Editing an antibody Fv against a cyanovirin-N domain protein

The target is a cyanovirin-N domain-containing protein from Pleosporaceae, possibly just one domain of it. Every structure and binding outcome here is computed, and none is measured.

Target: MHLPTPISTLLLLATSTLAYDSISFTTWNCTDCSPVPGTFCSVNTRSQLPPNLCIPMWNGSTYIRTFDATIPSCQVNLYLEDDCTGAAEVHRENGGRCETKGPTNSFQITC

Starting Fv: VH: EVQLQQSGPELEKPGASVKISCKASGYTFTSYSMNWVKQSNGKSLEWIGNIFPRSNYISYNQKFKGRATLTVDKSSSTAYMQLKSLTSEDSAVYYCARGDFYIDALDYWGQGTTLTVSS VL: DIQMTQSPASLSASVGETVTITCRASKNIYNNLAWYQQKQGKSPQLLVYNAYRLSEGVPSRFSGSGSGTQFSLKINSLQPEDFGSYYCQHNDLFSSTFGGGTKLEIK

A model of the two together, with the target as the first chain:
């Protein structure tokens, strides 16, 4: 383990890996990301996401907000399969504006 | 019928290492995270870390970095937590717990493994 | 890191009473909060997720509420089997924090 190499050794810097804070998003099962008083809205928050890591996700949400991209090329790739295979549905930062999303069972961040 | 079956009680001396296993059944092992939690004095719960079995991506609580090692064997659906350089403060009950990405909670827990570290 | 502050640390109540346990997060966690029950000598069991949703099999006398930074677990009409410890938890994909716990003793 030493400062500049990967796992136990990265002190800083010059590590060529991307930061965990690549892009953030939330997924919602309430219309237009807008909870109505007296109803329940499930919100899943995903932040501090390392790029290039396939993560399973819940297929019950139909809306997404994306925000806080650390660089403009970061994007959220959503996949119908649970292993990030097949065609990606892409969402890029738009300041947290609510967008619809299709059925998804996994996601991966790329930058 | 999700089940997490942990290995049995451990008695160790200071300075030793221990490896606790957690065998999962009743679900697709690679579709959930596996988490490890320490309970001291039957009271406080501390998250040690988790592992994503599909990718082997691991996150640790800073308190345990360098001493805990999380691994999985996908072919046997078993997760492992190794703790080295034991001290009496490591005497506790250790749980594995499945992390569900839909609910962001630990929905199933193992039965716990008691570790006693004494000279 | 997110800190979870749970109160009270202990609580005594009679069967049939209603009790409330609170948990505060140091940052906005939306509804990303879970509650666990641990009976003596047993593993914790999930009671509530997403701040307000009951896990399968949990009696309706339990209810969770709150969002943002303030959360509560309410137990109506306390039963003898509700004796034990209760914990709140914020669980992210890559980190998790538990509250300090509440020991509920039935008089």
């Amino acid at each position: 383990m030493h400062l500049p190499t990967p796992i136990s050794t990265l002190l800083l810097l010059a590590t060529s890996t991307l930061a965990y804070d690549s892009i953030s998003f939330t997924t919602w099962n309430c219309t237009d990301c807008s909870p109505v008083p007296g109803t329940f809205c499930s919100v899943n928050t995903r932040s501090q996401l390392p790029p290039n890591l396939c993560i399973p996700m819940w297929n019950g949400s139909t809306y997404i907000r994306t925000f806080d991209a650390t660089i403009p090329s970061c994007q959220v790739n959503l996949y119908l399969e649970d292993d990030c295979t097949g065609a990606a549905e892409v969402h890029r930062e738009n300041g947290g504006r609510c967008e619809t999303k299709g059925p998804t069972n996994s996601f991966q961040i790329t930058c | 019928e999700v089940q997490l079956q942990q290995s049995g009680p451990e008695l160790e001396k200071p300075g030793a290492s221990v490896k606790i296993s957690c065998k999962a059944s009743g679900y697709t092992f690679t579709s959930y995270s596996m988490n490890w939690v320490k309970q001291s004095n039957g009271k406080s719960l501390e998250w040690i870390g988790n592992i994503f079995p599909r990718s082997n991506y691991i996150s640790y609580n800073q308190k345990f970095k360098g001493r805990a090692t999380l691994t999985v064997d996908k072919s046997s659906s078993t997760a492992y937590m190794q703790l080295k350089s034991l001290t009496s403060e490591d005497s506790a009950v250790y749980y594995c717990a499945r992390g569900d990405f839909y609910i962001d909670a630990l929905d199933y827990w193992g039965q716990g493994t008691t570790l006693t570290v004494s000279s | 890191d997110i800190q979870m502050t749970q109160s009270p640390a202990s609580l005594s109540a009679s069967v049939g009473e209603t009790v409330t346990i609170t948990c505060r997060a140091s940052k906005n966690i939306y509804n990303n909060l879970a509650w666990y029950q641990q009976k003596q000598g047993k593993s914790p069991q999930l009671l509530v997720y997403n701040a307000y949703r009951l896990s399968e099999g949990v009696p309706s006398r339990f209810s969770g509420s709150g969002s943002g930074t303030q959360f509560s677990l309410k137990i109506n009409s306390l039963q003898p089997e509700d004796f034990g410890s209760y914990y709140c938890q914020h669980n992210d994909l890559f980190s998790s924090t538990f509250g300090g716990g509440t020991k509920l003793e039935i008089k």

Numbering runs sequentially along each chain. In the starting design, CDR-H3 lies against a target strand: heavy-chain Phe101 and Tyr102 hydrogen-bond through their backbones to Arg46 and Asn44, and heavy-chain Asp104 forms a salt bridge with Arg46. Heavy-chain Tyr57 and light-chain Leu93 and Phe94 cover a hydrophobic patch around target Leu49, Pro50, Leu53 and Ile55. Heavy-chain Arg54 pairs with target Asp82, while CDR-L1 and CDR-L2 meet target Phe40 to Thr45. This design is the first incumbent, the best so far, on which each step builds.

Step 1. Were the binder to take on heavy-chain isoleucine in place of Thr30, asparagine in place of Ser31 and threonine in place of Asp104, plus light-chain phenylalanine in place of Tyr30, the predicted result would be a large loss of binding. Threonine cannot supply Asp104's charge opposite target Arg46, but the complex is too uncertain to blame any single edit.

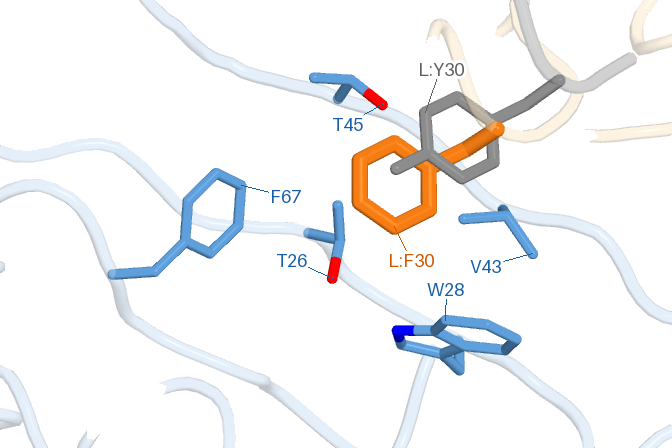
Light-chain phenylalanine in place of Tyr30 near target Val43, Thr45 and Phe67, with the old side chain gray, the new one orange and the target's residues blue. In every panel, a dashed line is a polar contact in that particular model; the discussion ignores those that don't recur across predictions.

Step 2. Once heavy-chain leucine is in place of Ser31, predicted affinity is higher. Serine only grazes target Pro56 and Asp82, whereas leucine rests against both, probably filling space with nonpolar surface that suits the proline ring. Light-chain Tyr52 also gains a hydrogen bond to the target Phe40 backbone. This variant becomes the incumbent.

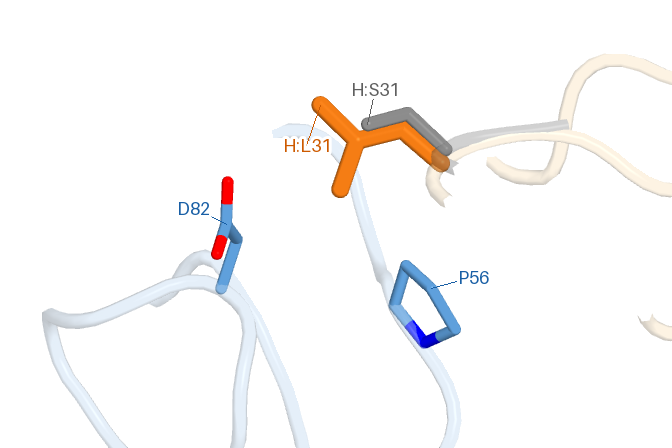
Heavy-chain leucine in place of Ser31, with target Pro56 and Asp82.

Step 3. Our model suggests that heavy-chain proline in place of Arg54, threonine in place of Ser55, leucine in place of Phe101 and asparagine in place of Asp104 together severely hinder recognition. No reliable complex emerges. The set removes the charges facing target Asp82 and Arg46 and the ring against Ile55 and Pro56, any of which could matter.

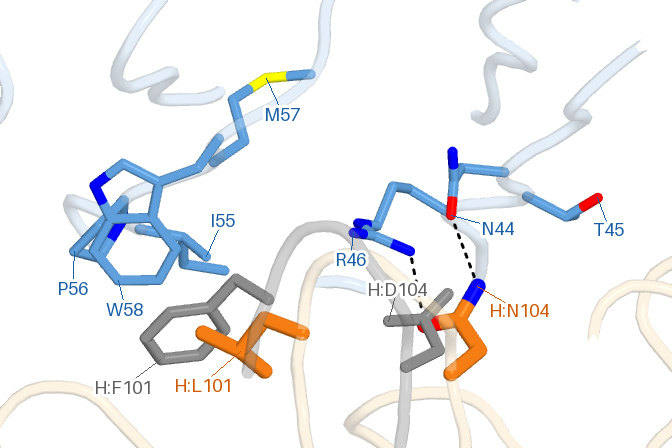
Heavy-chain leucine in place of Phe101 and asparagine in place of Asp104, with target Asn44, Arg46, Ile55 and Pro56.

Step 4. Bearing heavy-chain tyrosines in place of Ser55 and Phe101, heavy-chain asparagine in place of Ile103 and light-chain glutamate in place of Leu93, the binder is predicted to bind far less strongly. Its placement becomes uncertain. Phe101 and Leu93 both touch target Ile55 in the incumbent, so added polarity there is a plausible, untested cause.

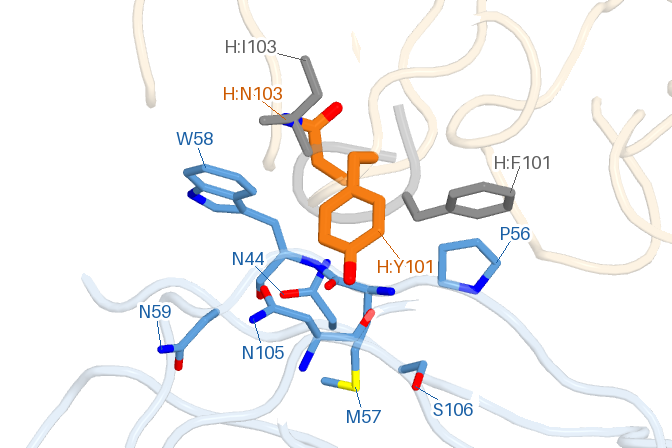
Heavy-chain tyrosine in place of Phe101 and asparagine in place of Ile103, laid onto the earlier pose near target Asn44, Pro56 and Trp58.

Step 5. With heavy-chain aspartate in place of Phe52, the binder may well bind far less avidly, by prediction. The ring lies against target Ile55, while aspartate merely brushes Cys54 and Pro56. Light-chain Phe94 replaces Leu93 against Ile55, and heavy-chain Leu31 leaves target Asp82. A charge probably suits this greasy surface poorly.

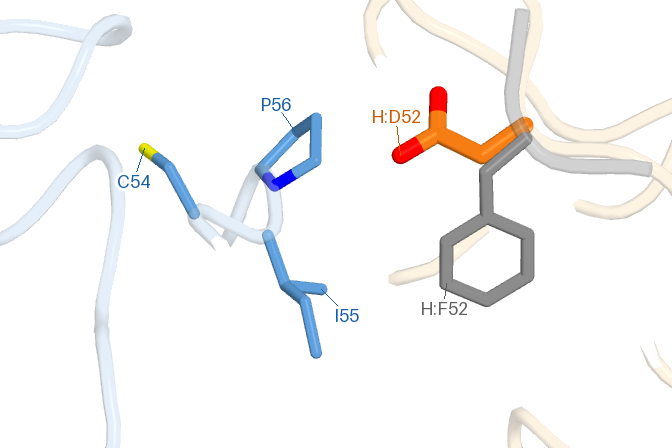
Heavy-chain aspartate in place of Phe52, with target Cys54, Ile55 and Pro56.

Step 6. After tryptophan goes in place of heavy-chain Leu31, the binder shows a large computed loss in affinity relative to the incumbent. The indole meets target Trp58 instead of Pro56 and Asp82. Despite new contacts elsewhere, heavy-chain Phe101 loses target Ile55, and CDR-L2 loses hydrogen bonds to Phe40 and Ser42. Tryptophan seems too bulky for the space leucine fills.

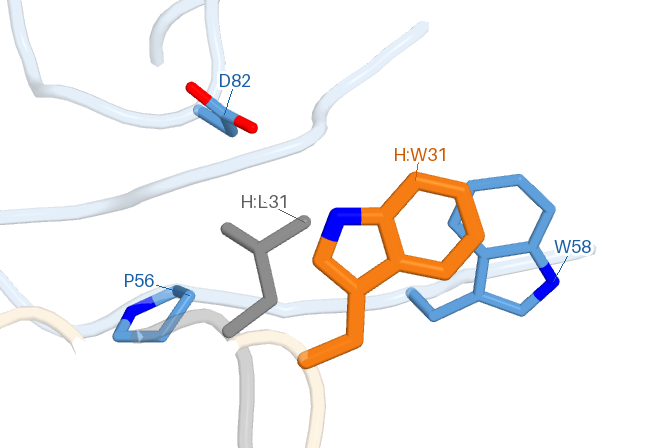
Heavy-chain tryptophan in place of Leu31, with target Pro56, Trp58 and Asp82.

Step 7. Were the binder to take on heavy-chain proline in place of Phe101 and lysine in place of Tyr102, plus light-chain arginine in place of Tyr30 and serine in place of Phe94, modelled binding would fall sharply. No dependable arrangement is found. Every edit removes an aromatic ring from the interface, and proline also lacks a backbone NH for pairing with a strand. Their effects cannot be separated.

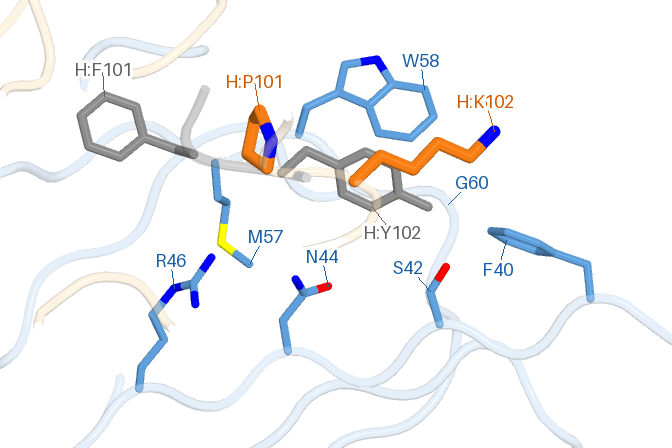
Heavy-chain proline in place of Phe101 and lysine in place of Tyr102, with target Asn44, Arg46, Trp58 and Gly60.

Step 8. Once light-chain tyrosine is in place of Phe94, expected affinity is much lower. Phenylalanine covers target Leu49, Pro50 and Leu53; tyrosine keeps Leu49 but otherwise lies against Ser47 and Gln48. Heavy-chain Leu31 also loses target Asp82. The hydroxyl may draw the rigid ring toward polar neighbors and off the patch.

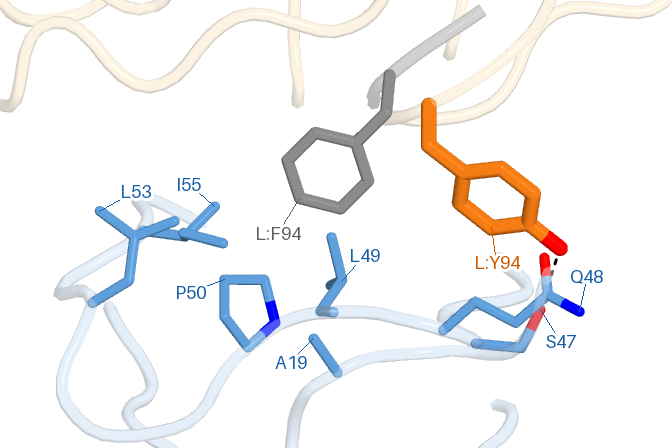
Light-chain tyrosine in place of Phe94, with target Ser47 to Pro50 and Leu53.

Step 9. Our model suggests that heavy-chain leucine in place of Thr30, arginine in place of Phe52 and phenylalanine in place of Tyr102, with light-chain leucine in place of Phe94, greatly hinder recognition. The binder shifts. Arg52 gives up target Ile55, and Phe102 trades Trp58 and Gly60 for Trp28 and Asn29. Leu94 touches target Pro50 and Ile55, Leu30 finds no lasting partner, and heavy-chain Arg54 loses its bond to the Asp82 backbone. No single cause stands out.

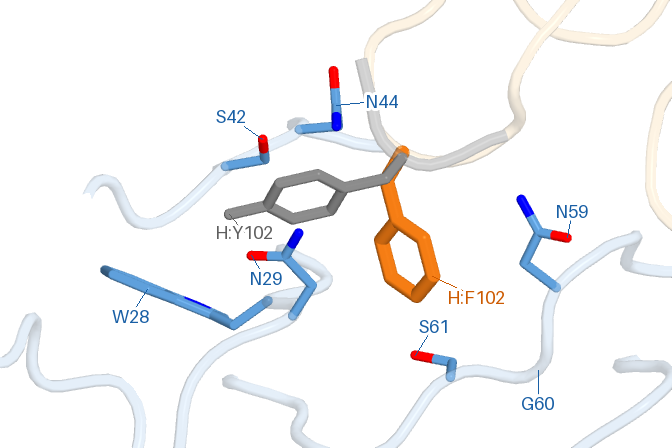
Heavy-chain phenylalanine in place of Tyr102, with the old binder laid onto the new pose near target Trp28, Asn29, Asn44 and Gly60.

Step 10. Bearing heavy-chain serine in place of Leu31, alanine in place of Ser33 and leucines in place of Tyr57 and Gly99, the binder is expected to bind much less strongly. The model cannot place it with confidence. The set undoes step 2 and removes the ring over target Pro50 and Leu53. Ser33 and Gly99 have no stable target partners, though replacing them could alter loop shape.

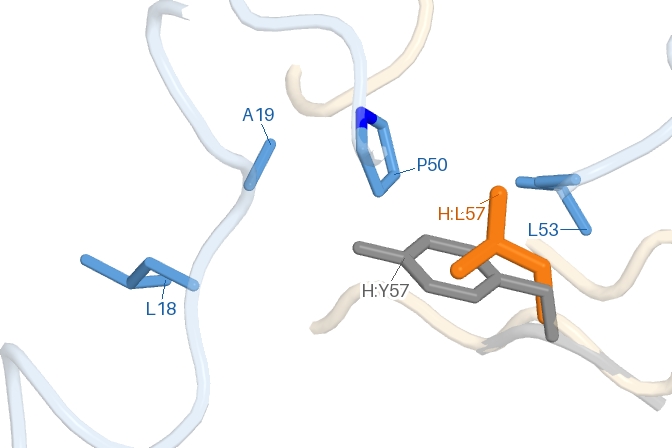
Heavy-chain leucine in place of Tyr57, laid onto the earlier pose near target Pro50 and Leu53.

Step 11. With heavy-chain valine in place of Tyr57, the binder may well bind much less avidly, the model indicates. Tyrosine spans target Pro50 and Leu53, but valine reaches only Leu53, and light-chain Arg53 loses its hydrogen bond to target Ser42. A small branched side chain apparently covers too little of the patch.

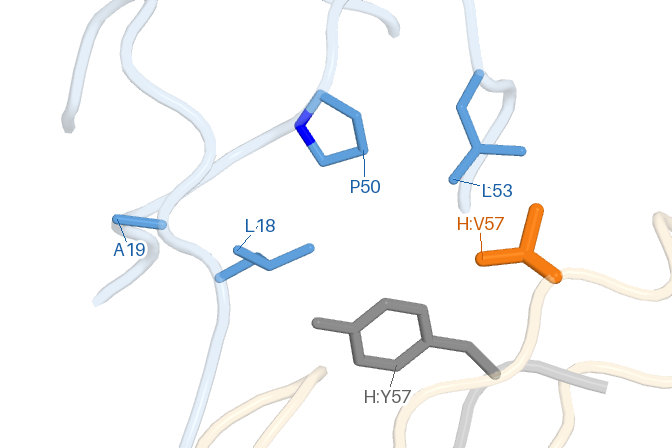
Heavy-chain valine in place of Tyr57, with target Pro50 and Leu53.

Step 12. After leucine goes in place of heavy-chain Asp104, the binder shows a predicted loss in affinity. Leucine touches target Arg46 but can form neither the salt bridge to it nor the hydrogen bond to Asn44. Heavy-chain Tyr102 rearranges its bonds to those residues, while light-chain Asn31 and Tyr52 lose bonds to the target backbone. A polar, acidic group seems the better match here.

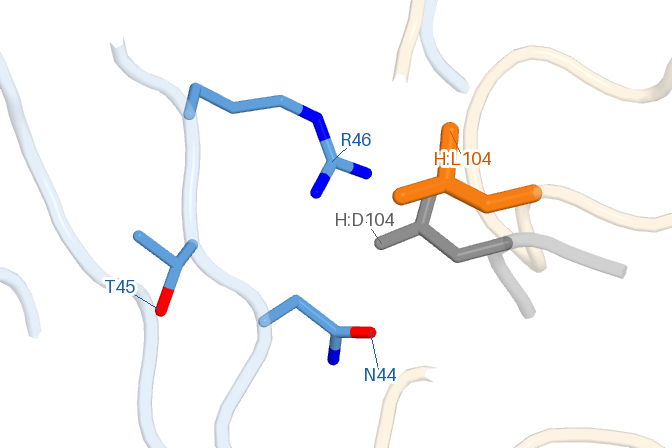
Heavy-chain leucine in place of Asp104, with target Asn44, Thr45 and Arg46.

Step 13. Were the binder to take on heavy-chain leucine in place of Tyr57, this time alone, the computed result would be a large loss of binding. Leucine holds neither target Pro50 nor Leu53. The binder shifts, and heavy-chain Phe101 exchanges target Ile55 for Trp58. Taken with step 11, this suggests that the site needs tyrosine's reach or flat ring, beyond mere hydrophobicity.

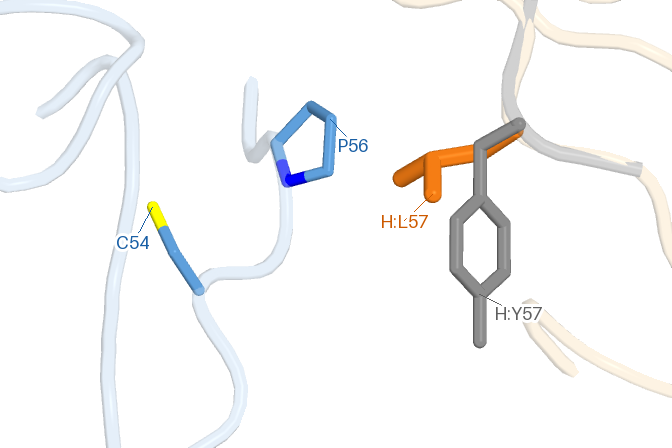
Heavy-chain leucine in place of Tyr57, with the old binder laid onto the new pose near target Cys54 and Pro56.

Step 14. Once light-chain arginine is in place of Asn50, modelled affinity is far lower. Asparagine hydrogen-bonds to target Ser42; arginine bonds instead to Asn44 and the Val43 backbone, and light-chain Tyr52 loses its bond to target Phe40. These exchanges do not readily explain so large a drop.

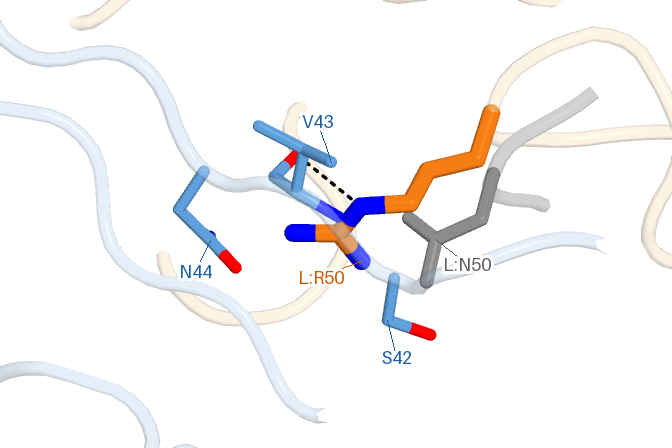
Light-chain arginine in place of Asn50, with target Ser42, Val43 and Asn44.

Step 15. Our model suggests that light-chain glutamate in place of Asn32 enhances recognition. Asparagine has no lasting target partner, while glutamate lies along Val43, Asn44 and Thr45 and hydrogen-bonds to Thr45's backbone and side chain. Its extra length probably brings a good acceptor within reach of the strand, outweighing light-chain Phe94's lost contact with target Leu53. This variant, which retains Leu31, becomes the incumbent.

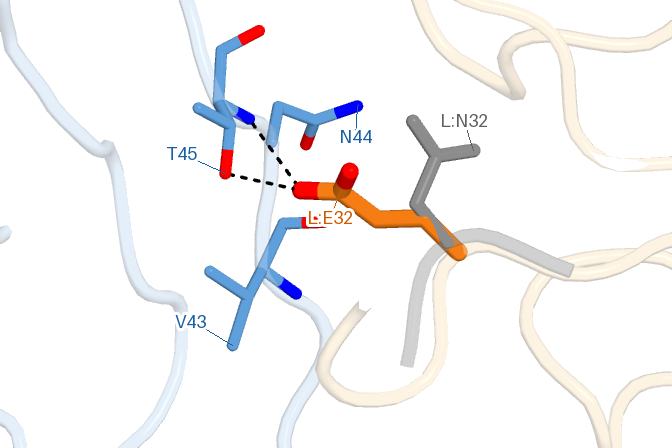
Light-chain glutamate in place of Asn32, with target Val43, Asn44 and Thr45.

Step 16. Bearing light-chain arginine in place of Asn31, the binder is predicted to bind far less strongly. Asparagine hydrogen-bonds to the backbone of target Cys41 and Val43, whereas arginine only skims Phe40 and Cys41. The short amide likely fits the backbone at a distance that arginine overshoots.

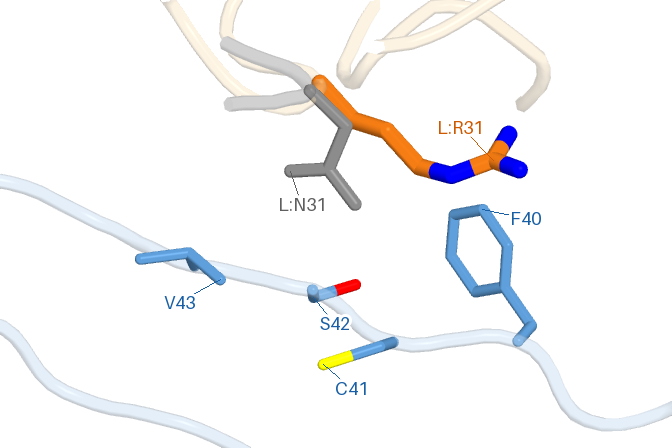
Light-chain arginine in place of Asn31, with target Phe40 to Val43.

Step 17. With light-chain proline in place of Arg53, the binder may well bind about as before, by prediction. The hydrogen bond to target Ser42 goes, as does light-chain Asn31's bond to Val43, but proline and light-chain Asn50 now lean on target Phe40. The gains and losses appear to cancel, and the incumbent keeps Arg53.

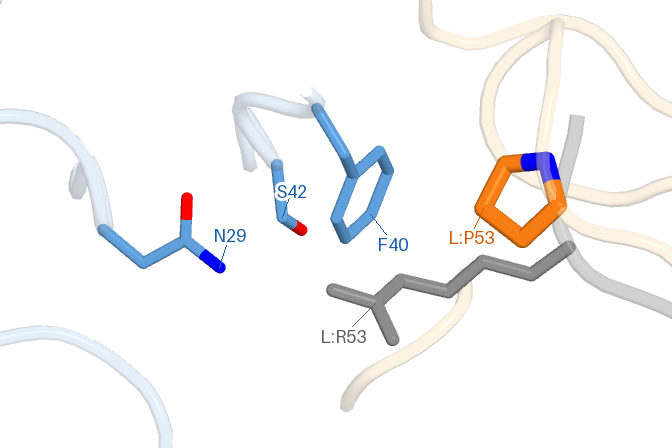
Light-chain proline in place of Arg53, with target Phe40 and Ser42.

Step 18. After heavy-chain isoleucine goes in place of Phe52 and leucine in place of Ile103, with light-chain tryptophan in place of Tyr52 and arginine in place of Phe94, the binder shows a predicted gain in affinity. Arg94 keeps target Pro50, leaves Leu49, and both contacts and hydrogen-bonds to Tyr20. Trp52 meets target Val43 instead of Phe40. Ile52 gives up Ile55 and only grazes Leu53, while Leu103 newly brushes Arg46. Heavy-chain Tyr102 leaves target Trp58 and gains bonds to Asn44 and Arg46, as heavy-chain Asp104 loses its hydrogen bond and salt bridge to them. The credit belongs to the set, which is carried forward whole.

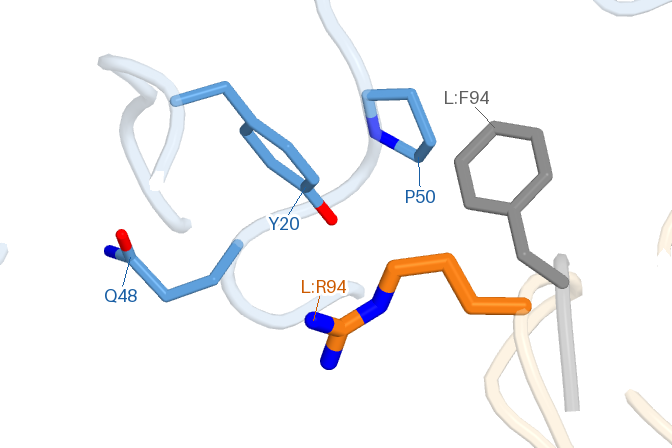
Light-chain arginine in place of Phe94, with the old binder laid onto the new pose near target Tyr20, Gln48 and Pro50.

The step 18 variant is the best overall, with a confidently modelled interface and far better predicted binding than the start. It carries heavy-chain Leu31, Ile52 and Leu103 and light-chain Glu32, Trp52 and Arg94.

Final Fv: VH: EVQLQQSGPELEKPGASVKISCKASGYTFTLYSMNWVKQSNGKSLEWIGNIIPRSNYISYNQKFKGRATLTVDKSSSTAYMQLKSLTSEDSAVYYCARGDFYLDALDYWGQGTTLTVSS VL: DIQMTQSPASLSASVGETVTITCRASKNIYNELAWYQQKQGKSPQLLVYNAWRLSEGVPSRFSGSGSGTQFSLKINSLQPEDFGSYYCQHNDLRSSTFGGGTKLEIK

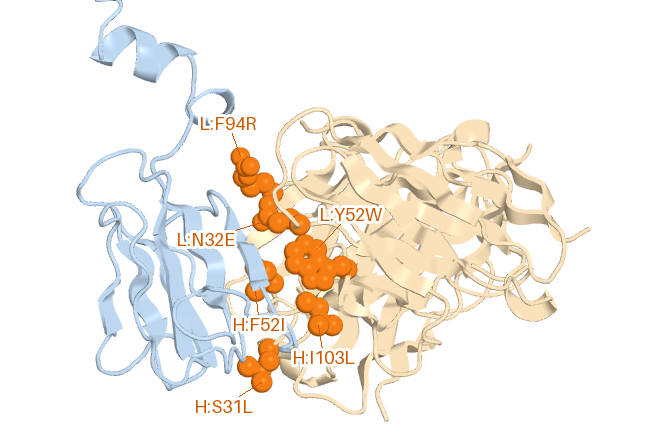
The whole final complex, with the target pale blue, the binder pale orange and side chains that differ from the start as orange spheres.

Along target Val43 to Ser47, the predictions favor hydrogen-bonding groups of the right length: light-chain Asn31, Asn50 and Glu32, the last of which ends up bonded to Ser47. Heavy-chain Phe101 and Tyr102 bind the same strand through their backbones, and heavy-chain Arg54 keeps its salt bridge to target Asp82, though none of these is edited alone. Heavy-chain position 104 prefers aspartate to leucine, even though its salt bridge is absent from the final design.

On the hydrophobic patch, the predictions favor tyrosine at heavy-chain 57 over target Pro50 and Leu53, a medium nonpolar side chain at heavy-chain 31 against Pro56, and a nonpolar one at heavy-chain 52. Arginine at light-chain 94, reaching target Tyr20, is supported only alongside its companion edits, while light-chain 53 tolerates proline. The changes to avoid are aspartate at heavy-chain 52, tryptophan at heavy-chain 31, valine or leucine at heavy-chain 57, tyrosine at light-chain 94, and arginine at light-chain 31 or 50.